# Residue replacements in a minibinder against a hydrogenase expression/formation protein

The target is a hydrogenase expression/formation protein from Gammaproteobacteria.

Target sequence: MPSPLVERLIEELNYPHLSEENFESFIQKEEFSVLFLTEQPKQFPESNDVAVILPELIKAFPKLTPAVVSTDYERELRGRYNFRAYPALVFLKQGKYLGDITKVRNWDEYMSMISDLLSKEPTCDPGIGTPVVFNPGPASCGH

Starting binder sequence: SKEIMKKVVKLETEAELILFMMRTFYNSMMKSLLSEEEQKKIESLLEELRKIIETFFDILYKAIERSQ

In silico complex, binder last:
Amino acid sequence: MPSPLVERLIEELNYPHLSEENFESFIQKEEFSVLFLTEQPKQFPESNDVAVILPELIKAFPKLTPAVVSTDYERELRGRYNFRAYPALVFLKQGKYLGDITKVRNWDEYMSMISDLLSKEPTCDPGIGTPVVFNPGPASCGH
Amino acid sequence: SKEIMKKVVKLETEAELILFMMRTFYNSMMKSLLSEEEQKKIESLLEELRKIIETFFDILYKAIERSQ
């Protein structure tokens, strides 16, 4: 179960809750998106810290559309985006990878890191073993 | 009730934001101005505050859960 602070994002702030069924359509539709991956907050209590600051990050960067990844789908995305720690924020431009921020950072770090990420050209997904890497498609690169 | 839970979650959100602001201000603005002894003391106080907030809200959530 999500913590009350993560649940607030979905229930009170109406952040999309992403699973296998809606993930691809969401990331293709949004110009910029940030995906929030929490793991289990009992095991990763810093996920609650990020849950609290994420709305403040969106106020600072209103181009971002936030979403919470369903815990059942997180392992798939960990492989796809190859991040090493939780909590994780994964940044995309029109479905393509910009970068990630893991763990809790200081506010000034978020400001500089996110500003840099939003100014970059997106790349292919960094992970290996995702089927989209082998075929033409939104996540496919170099073909 | 649903209303009580929403107020507790809002309060925890505000407490965690204050803690985050204290931590980020310390790390970004003040740390280099303090002795190592002062740094250790503030970092210890911030960790204790984090634990107090966690424990306080855990007690409240459990009480709400029991009343349902």

All structures and binding effects described here are computed predictions, not laboratory measurements.

## Round 1: arginine 23 to asparagine

Replacing arginine 23 with asparagine in the binder's first helix is predicted to weaken binding relative to the starting design, which remains the reference. Both side chains only graze target Asn106, so the contacts do not explain the difference.

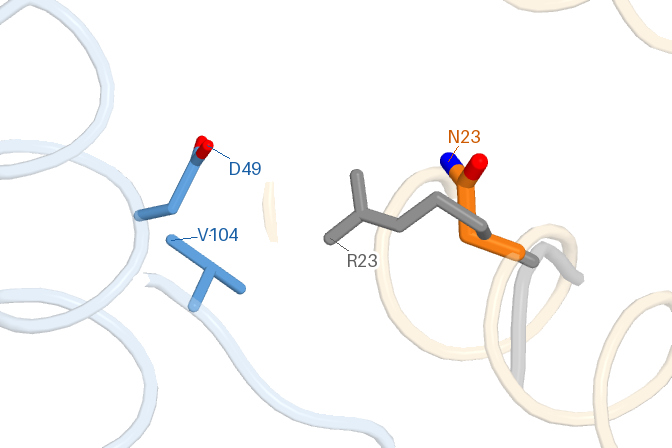
Arginine 23 to asparagine, with the old side chain in gray, the new one in orange, and target Asp49 and Val104 in blue. Here and below, any dashes link polar atoms that lie close in one sampled model; the description keeps to bonds found in a majority of the models.

## Round 2: tyrosine 61 to threonine

Changing tyrosine 61 to threonine in the binder's second helix gives a variant that greatly underperforms in silico. In the reference, Tyr61 rests against target Pro4, and aromatic rings often pair well with proline. The variant has no reliably modelled binding position, perhaps because threonine is too short to supply that contact. Tyr61 stays.

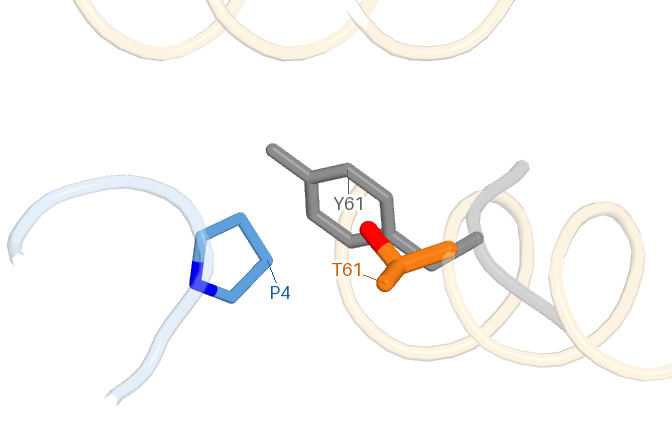
Tyrosine 61 to threonine, shown with target Pro4.

## Round 3: phenylalanine 20 to leucine

The first-helix replacement of phenylalanine 20 with leucine is predicted to weaken binding sharply. Binder Phe20 nestles among target Ile53, Val104, Trp107 and Tyr110, a hydrophobic and partly aromatic cluster. The leucine variant cannot be placed with confidence, which suggests that hydrophobicity without the broad, flat ring is insufficient. The reference keeps Phe20.

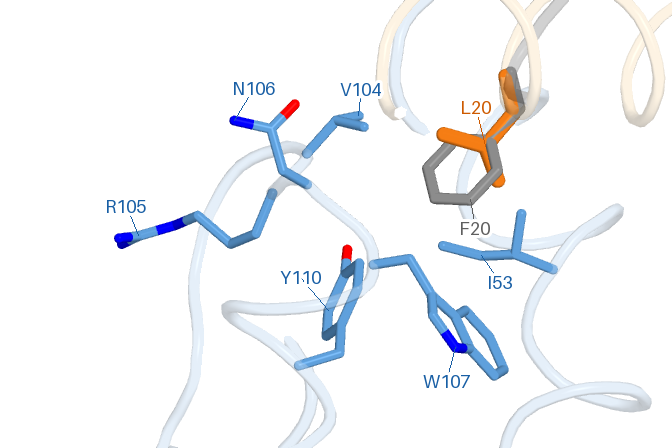
Phenylalanine 20 to leucine, overlaid on the earlier design's pose, with target Ile53, Val104, Trp107 and Tyr110.

## Round 4: leucine 17 to phenylalanine

Changing leucine 17 to phenylalanine leaves predicted binding about the same. Leu17, one helical turn from binder Phe20, lies against target Val52. The larger ring keeps that contact and also reaches target Glu56 and Trp107.

Elsewhere, binder Val9, Lys10 and Met21 gain contacts with target Leu5, Arg8 and Trp107, respectively, while binder Asn27 loses its hydrogen bond to target Asn106. The gains and the loss may offset each other, and Leu17 is retained.

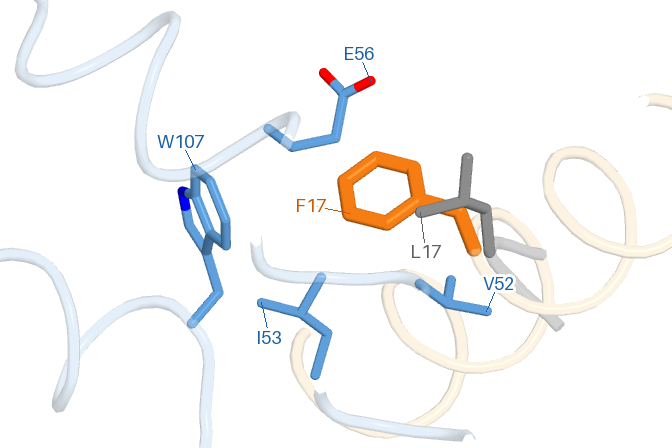
Leucine 17 to phenylalanine, with target Val52, Ile53, Glu56 and Trp107.

## Round 5: tyrosine 61 to asparagine

With tyrosine 61 changed to asparagine, the binder underperforms in silico by a wide margin. As with threonine, no dependable arrangement of the complex emerges. Both replacements are small and polar, supporting the inference that target Pro4 needs a larger surface to rest against. The reference is unchanged.

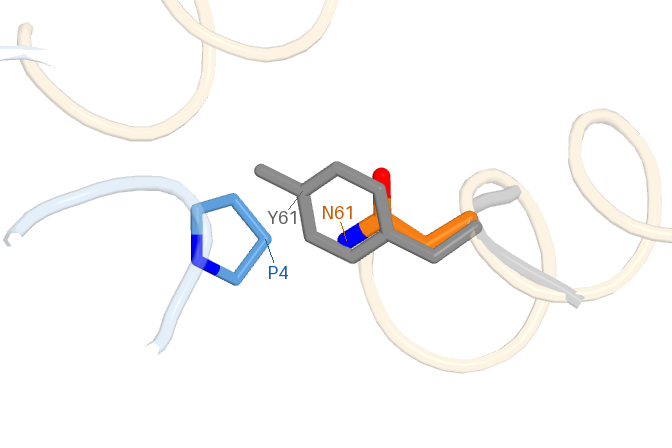
Tyrosine 61 to asparagine, superimposed on the earlier design's pose beside target Pro4.

## Round 6: phenylalanine 20 to asparagine

Replacing binder phenylalanine 20 with asparagine is predicted to weaken binding greatly. The variant's placement is uncertain, so its contacts cannot be described. A short polar amide is probably a poor substitute for a ring among the target's hydrophobic side chains, and it is not adopted.

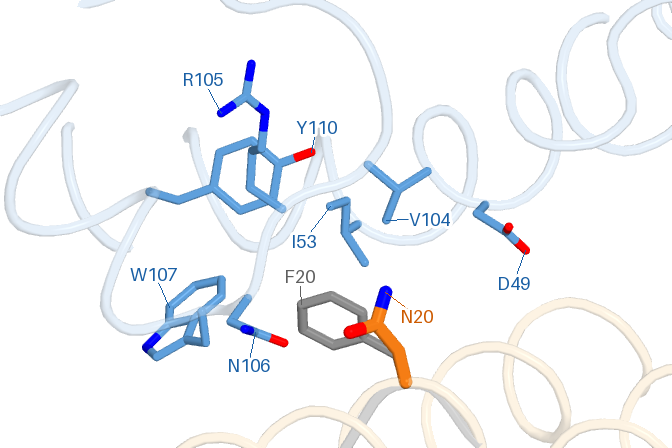
Phenylalanine 20 to asparagine, overlaid on the earlier design's pose, with target residues including Ile53, Val104, Trp107 and Tyr110.

## Round 7: leucine 33 to isoleucine

Exchanging leucine 33 for isoleucine makes no appreciable difference in silico. Neither side chain holds a steady contact with the target from this position in the binder's first helix, consistent with a neutral result for so conservative a replacement. Leu33 stays.

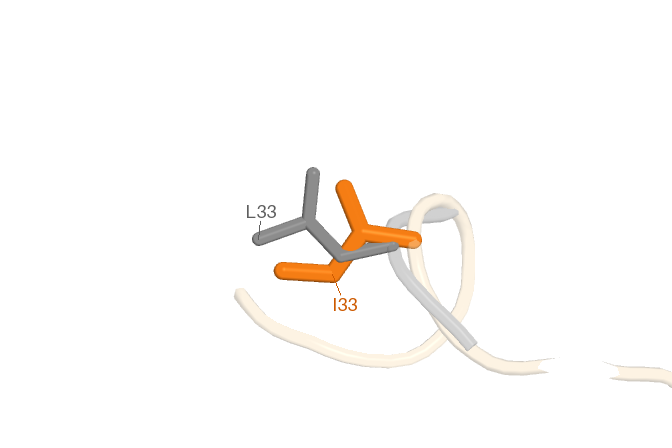
Leucine 33 to isoleucine, with no target residue near enough to draw.

## Round 8: phenylalanine 20 to lysine

Changing binder phenylalanine 20 to lysine is predicted to weaken binding severely. Again the model cannot settle on a bound position. Lysine is long but has no ring, and burying its charge near target Ile53 and Trp107 would likely be costly. Phe20 remains in the reference.

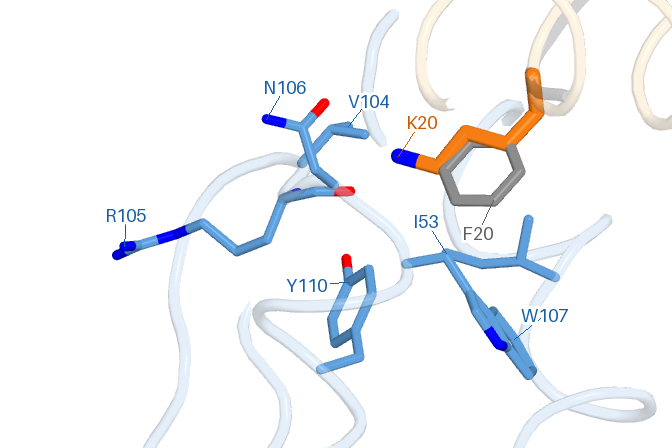
Phenylalanine 20 to lysine, superimposed on the earlier design's pose, with target Ile53, Val104, Trp107 and Tyr110.

## Round 9: leucine 17 to histidine

The variant with leucine 17 changed to histidine underperforms in silico and is set aside. Binder His17 still meets target Val52, but binder Thr13 loses its own contact with that valine. Since phenylalanine is tolerated here, histidine's polarity is a likelier cause than the presence of a ring.

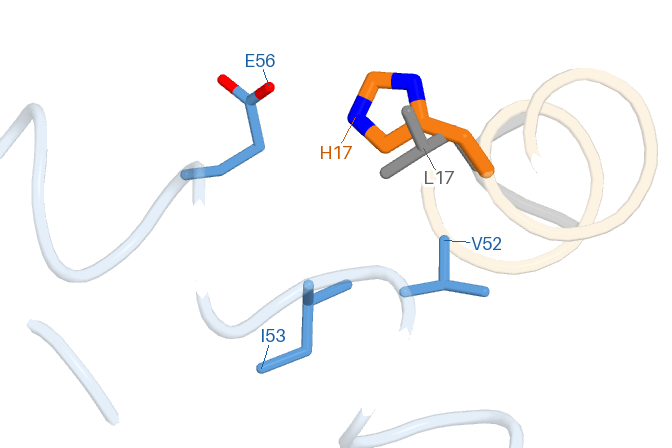
Leucine 17 to histidine, with target Val52, Ile53 and Glu56.

## Round 10: asparagine 27 to histidine

Replacing asparagine 27 with histidine in the binder's first helix is predicted to weaken binding greatly. Asn27 lies against target Asn106 and hydrogen-bonds to it, whereas the variant yields no trustworthy complex. Histidine can also form hydrogen bonds, but its bulkier ring may not reproduce the amide's geometry. Asn27 is kept.

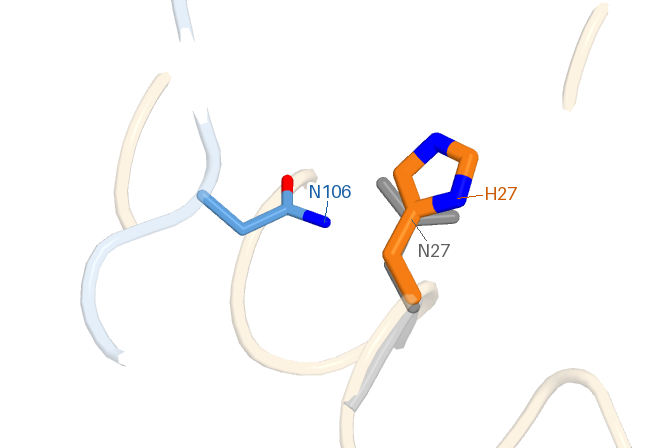
Asparagine 27 to histidine, shown with target Asn106.

## Round 11: methionine 5 to tyrosine

With methionine 5 changed to tyrosine, the binder outperforms the reference in silico. Met5, near the start of the first helix, has no lasting contact with the target, while Tyr5 forms a hydrogen bond to target Glu7. The rigid ring plausibly holds its hydroxyl within reach of the carboxylate. This variant becomes the reference.

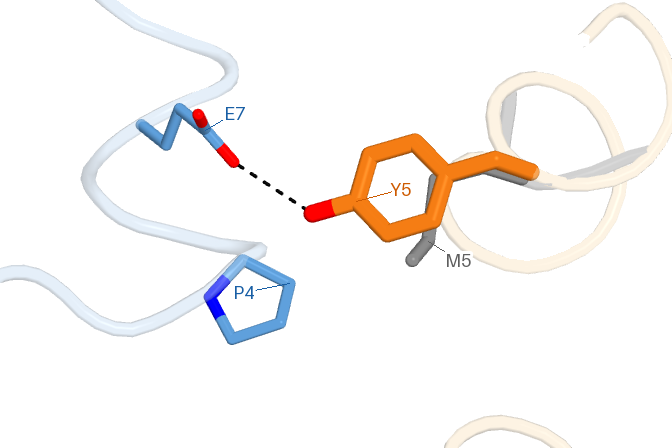
Methionine 5 to tyrosine, with target Pro4 and Glu7.

## Round 12: threonine 24 to alanine

Changing threonine 24 to alanine is predicted to weaken binding sharply. From the binder's first helix, Thr24 fits against target Asn106 and Trp107 and hydrogen-bonds to the Trp107 backbone. Alanine has no hydroxyl and only brushes those residues.

Binder Thr13 also loses contact with target Arg8, and binder Ser28 loses its hydrogen bond to target Asp108. The bond from position 24 may therefore help seat the whole helix. Thr24 stays.

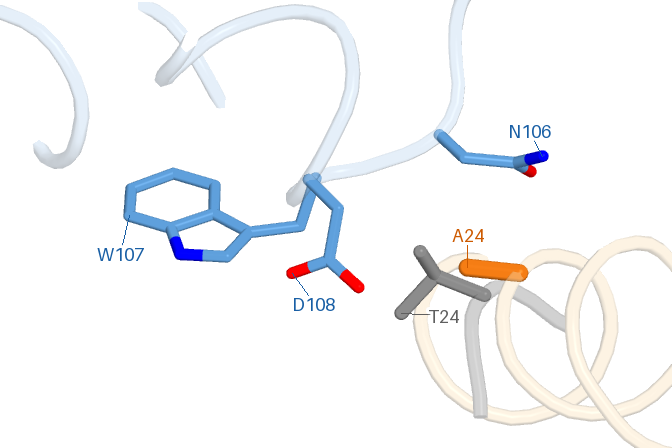
Threonine 24 to alanine, with target Asn106, Trp107 and Asp108.

## Round 13: asparagine 27 to serine

The replacement of asparagine 27 with serine underperforms in silico. Binder Ser27 scarcely reaches target Asn106, so the hydrogen bond there disappears, as does the one between binder Ser28 and target Asp108. Taken with the histidine result, this suggests that the site needs a particular length and shape as well as polarity. The reference keeps Asn27.

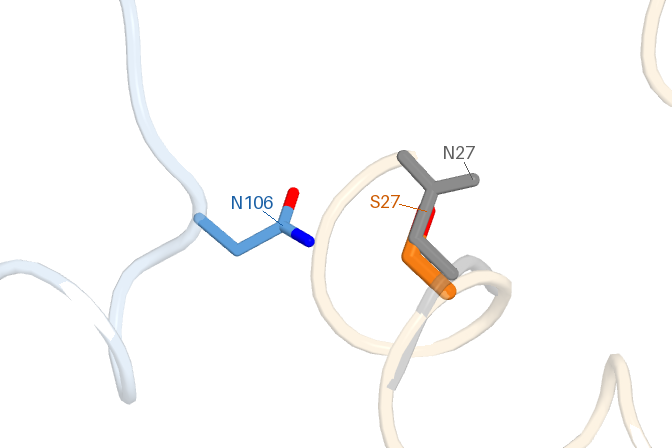
Asparagine 27 to serine, shown with target Asn106.

## Round 14: threonine 24 to asparagine

Replacing threonine 24 with asparagine is predicted to weaken binding. Binder Asn24 still touches target Trp107 and bonds to its backbone, but no longer rests against target Asn106. Binder Phe20 loses contact with target Tyr110, and the bond from binder Ser28 to target Asp108 breaks. The longer side chain may preserve its own hydrogen bond at the expense of its neighbors' fit, and it is not carried forward.

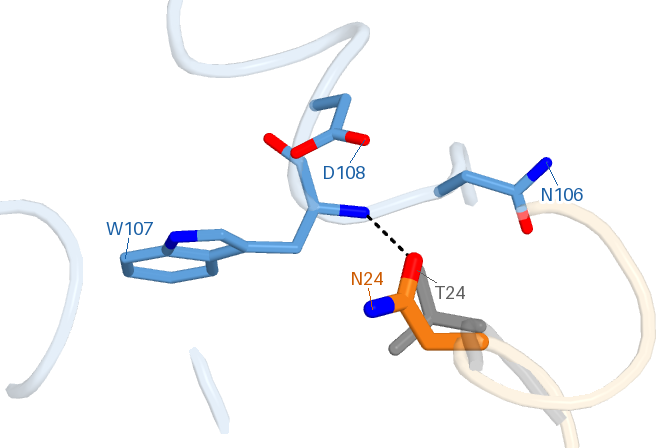
Threonine 24 to asparagine, with target Asn106, Trp107 and Asp108.

## Round 15: phenylalanine 20 to leucine

Phenylalanine 20 to leucine, now in the binder carrying Tyr5, again greatly underperforms in silico. Without the ring that contacts target Ile53, Val104, Trp107 and Tyr110, the binding position is once more unresolved. The distant hydrogen bond from Tyr5 apparently cannot compensate, and Phe20 stays.

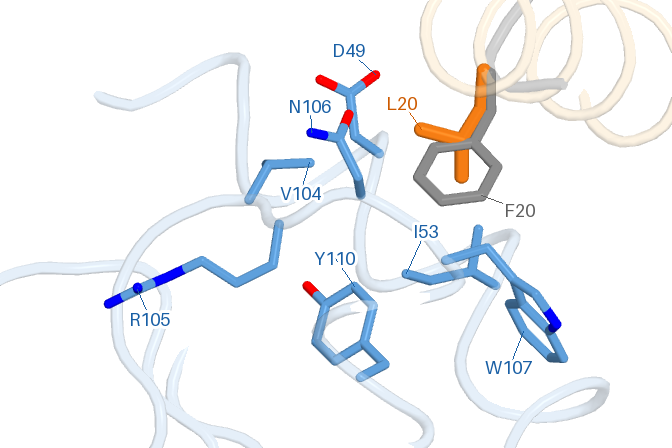
Phenylalanine 20 to leucine, laid over the earlier design's pose, with target residues including Ile53, Val104, Trp107 and Tyr110.

## Round 16: threonine 24 to serine

Changing threonine 24 to serine is predicted to strengthen binding. Binder Ser24 keeps the contact with target Asn106 and the hydrogen bond to the target's Trp107 backbone, though it no longer packs against that tryptophan. Binder Met21 now meets Trp107, and binder Phe20 gains target Arg105 and Asn106, while binder Thr13 loses target Arg8.

Serine retains threonine's hydroxyl without its methyl group, which may let the helix settle more comfortably against the target. Ser24 joins Tyr5 in the new reference.

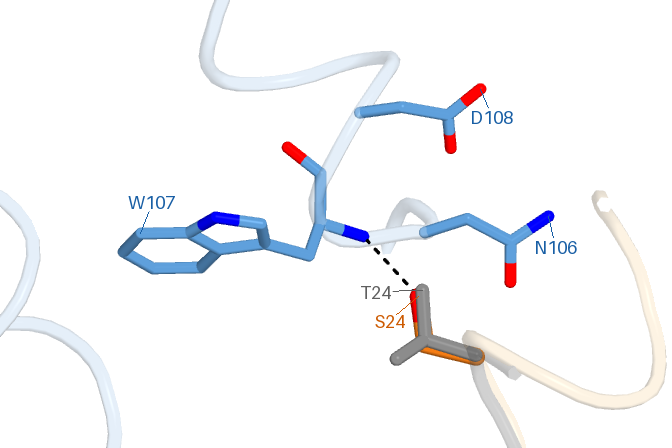
Threonine 24 to serine, with target Asn106, Trp107 and Asp108.

## Round 17: lysine 10 to glutamate

Predicted binding is essentially unchanged when lysine 10 becomes glutamate. Lys10, in the binder's first helix, only skims target Arg8, whereas Glu10 lies against it and forms a salt bridge. Binder Thr13 also regains contact with Arg8. The new charge pair may bring little net benefit because both partners must give up interactions with water. Lys10 is retained.

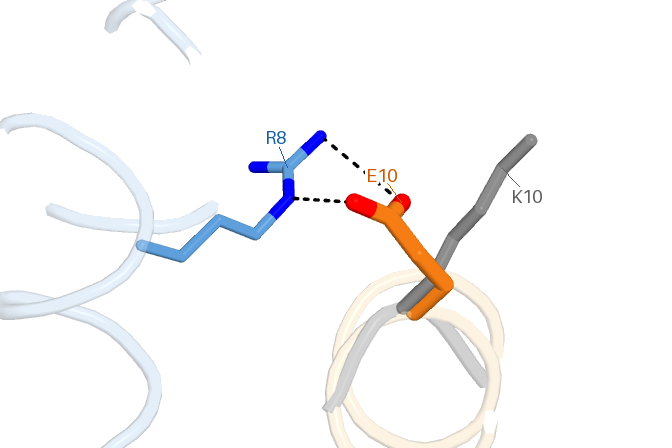
Lysine 10 to glutamate, shown with target Arg8.

## Round 18: glutamate 16 to tyrosine

The binder with glutamate 16 changed to tyrosine outperforms the reference in silico. Glu16, midway along the first helix, touches target Val52 but puts its negative charge near that of target Asp49. Tyr16 is neutral and spreads across target Leu5, Asn48, Asp49 and Val52.

Binder Arg50, in the second helix, now forms a salt bridge with target Asp49 and a hydrogen bond to the backbone of target Pro45. Binder Asn27 gains packing against target Asn106, although the contacts that binder Phe20 and Met21 acquired in round 16 are lost. Relief of repulsion, broader packing and the recruitment of Arg50 probably all contribute. Tyr16 is carried into the reference.

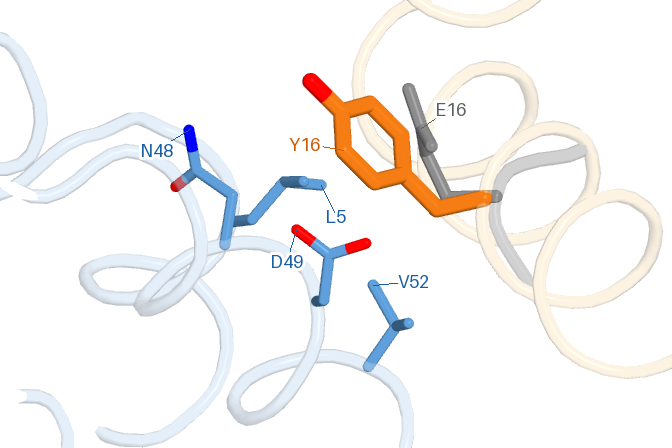
Glutamate 16 to tyrosine, with target Leu5, Asn48, Asp49 and Val52.

## Round 19: glutamine 68 to asparagine

Replacing glutamine 68 with asparagine gives a variant roughly level with the reference in silico. The position lies in a loop at the binder's C-terminus, where neither amide engages the target steadily. Gln68 stays.

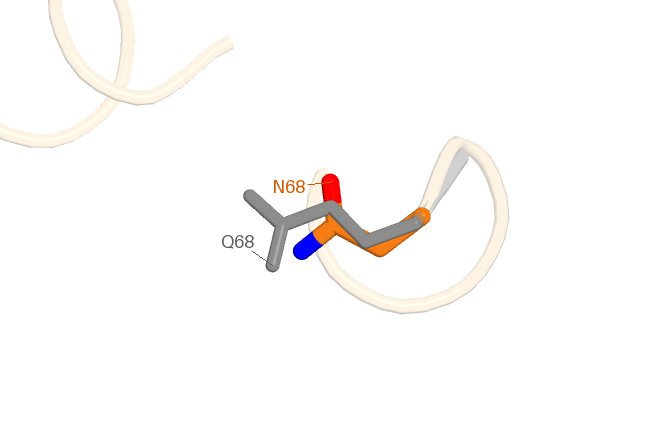
Glutamine 68 to asparagine, with no target residue close enough to show.

## The design with Tyr5, Tyr16 and Ser24

The best design is the reference from round 18, which combines methionine 5 to tyrosine, glutamate 16 to tyrosine and threonine 24 to serine. It outperforms the starting design in silico by a large margin, and its interface is modelled with confidence.

Final binder sequence: SKEIYKKVVKLETEAYLILFMMRSFYNSMMKSLLSEEEQKKIESLLEELRKIIETFFDILYKAIERSQ

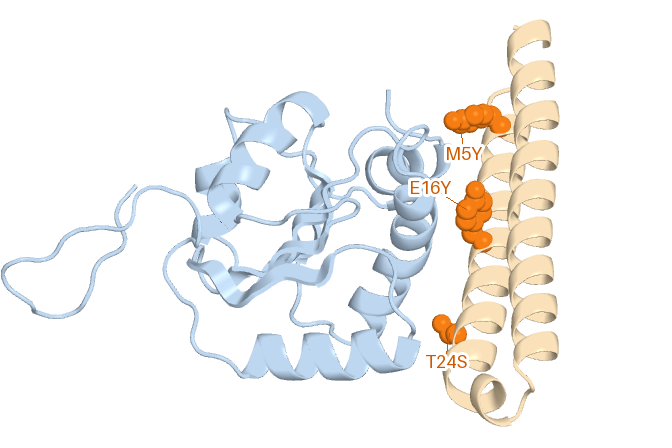
The whole final complex, with the target in pale blue, the binder in pale orange, and side chains that differ from the start as orange spheres.

## What this target wants from a binder

The predictions favor aromatic rings at the main packing sites: binder Phe20 against target Ile53, Val104, Trp107 and Tyr110, and binder Tyr61 against target Pro4. Every nonaromatic replacement tried at these positions is predicted to weaken binding greatly. At binder position 16, tyrosine is preferred to a negative charge beside target Asp49, which can then pair with binder Arg50. Binder position 17, against target Val52, accepts hydrophobic leucine or phenylalanine more readily than histidine.

The favored polar contacts appear to depend on size and reach. Binder position 24 does best with a small hydroxyl side chain bonded to the target's Trp107 backbone, with serine ahead of threonine and both ahead of asparagine and alanine. Binder position 27 favors asparagine over serine or histidine opposite target Asn106, and binder Tyr5 adds a hydrogen bond to target Glu7.

The predictions argue against removing these rings or hydrogen bonds, and against exchanging binder Arg23 for asparagine despite its slight contact. Extra contacts alone, as with binder Phe17 or Glu10, do not ensure stronger predicted binding.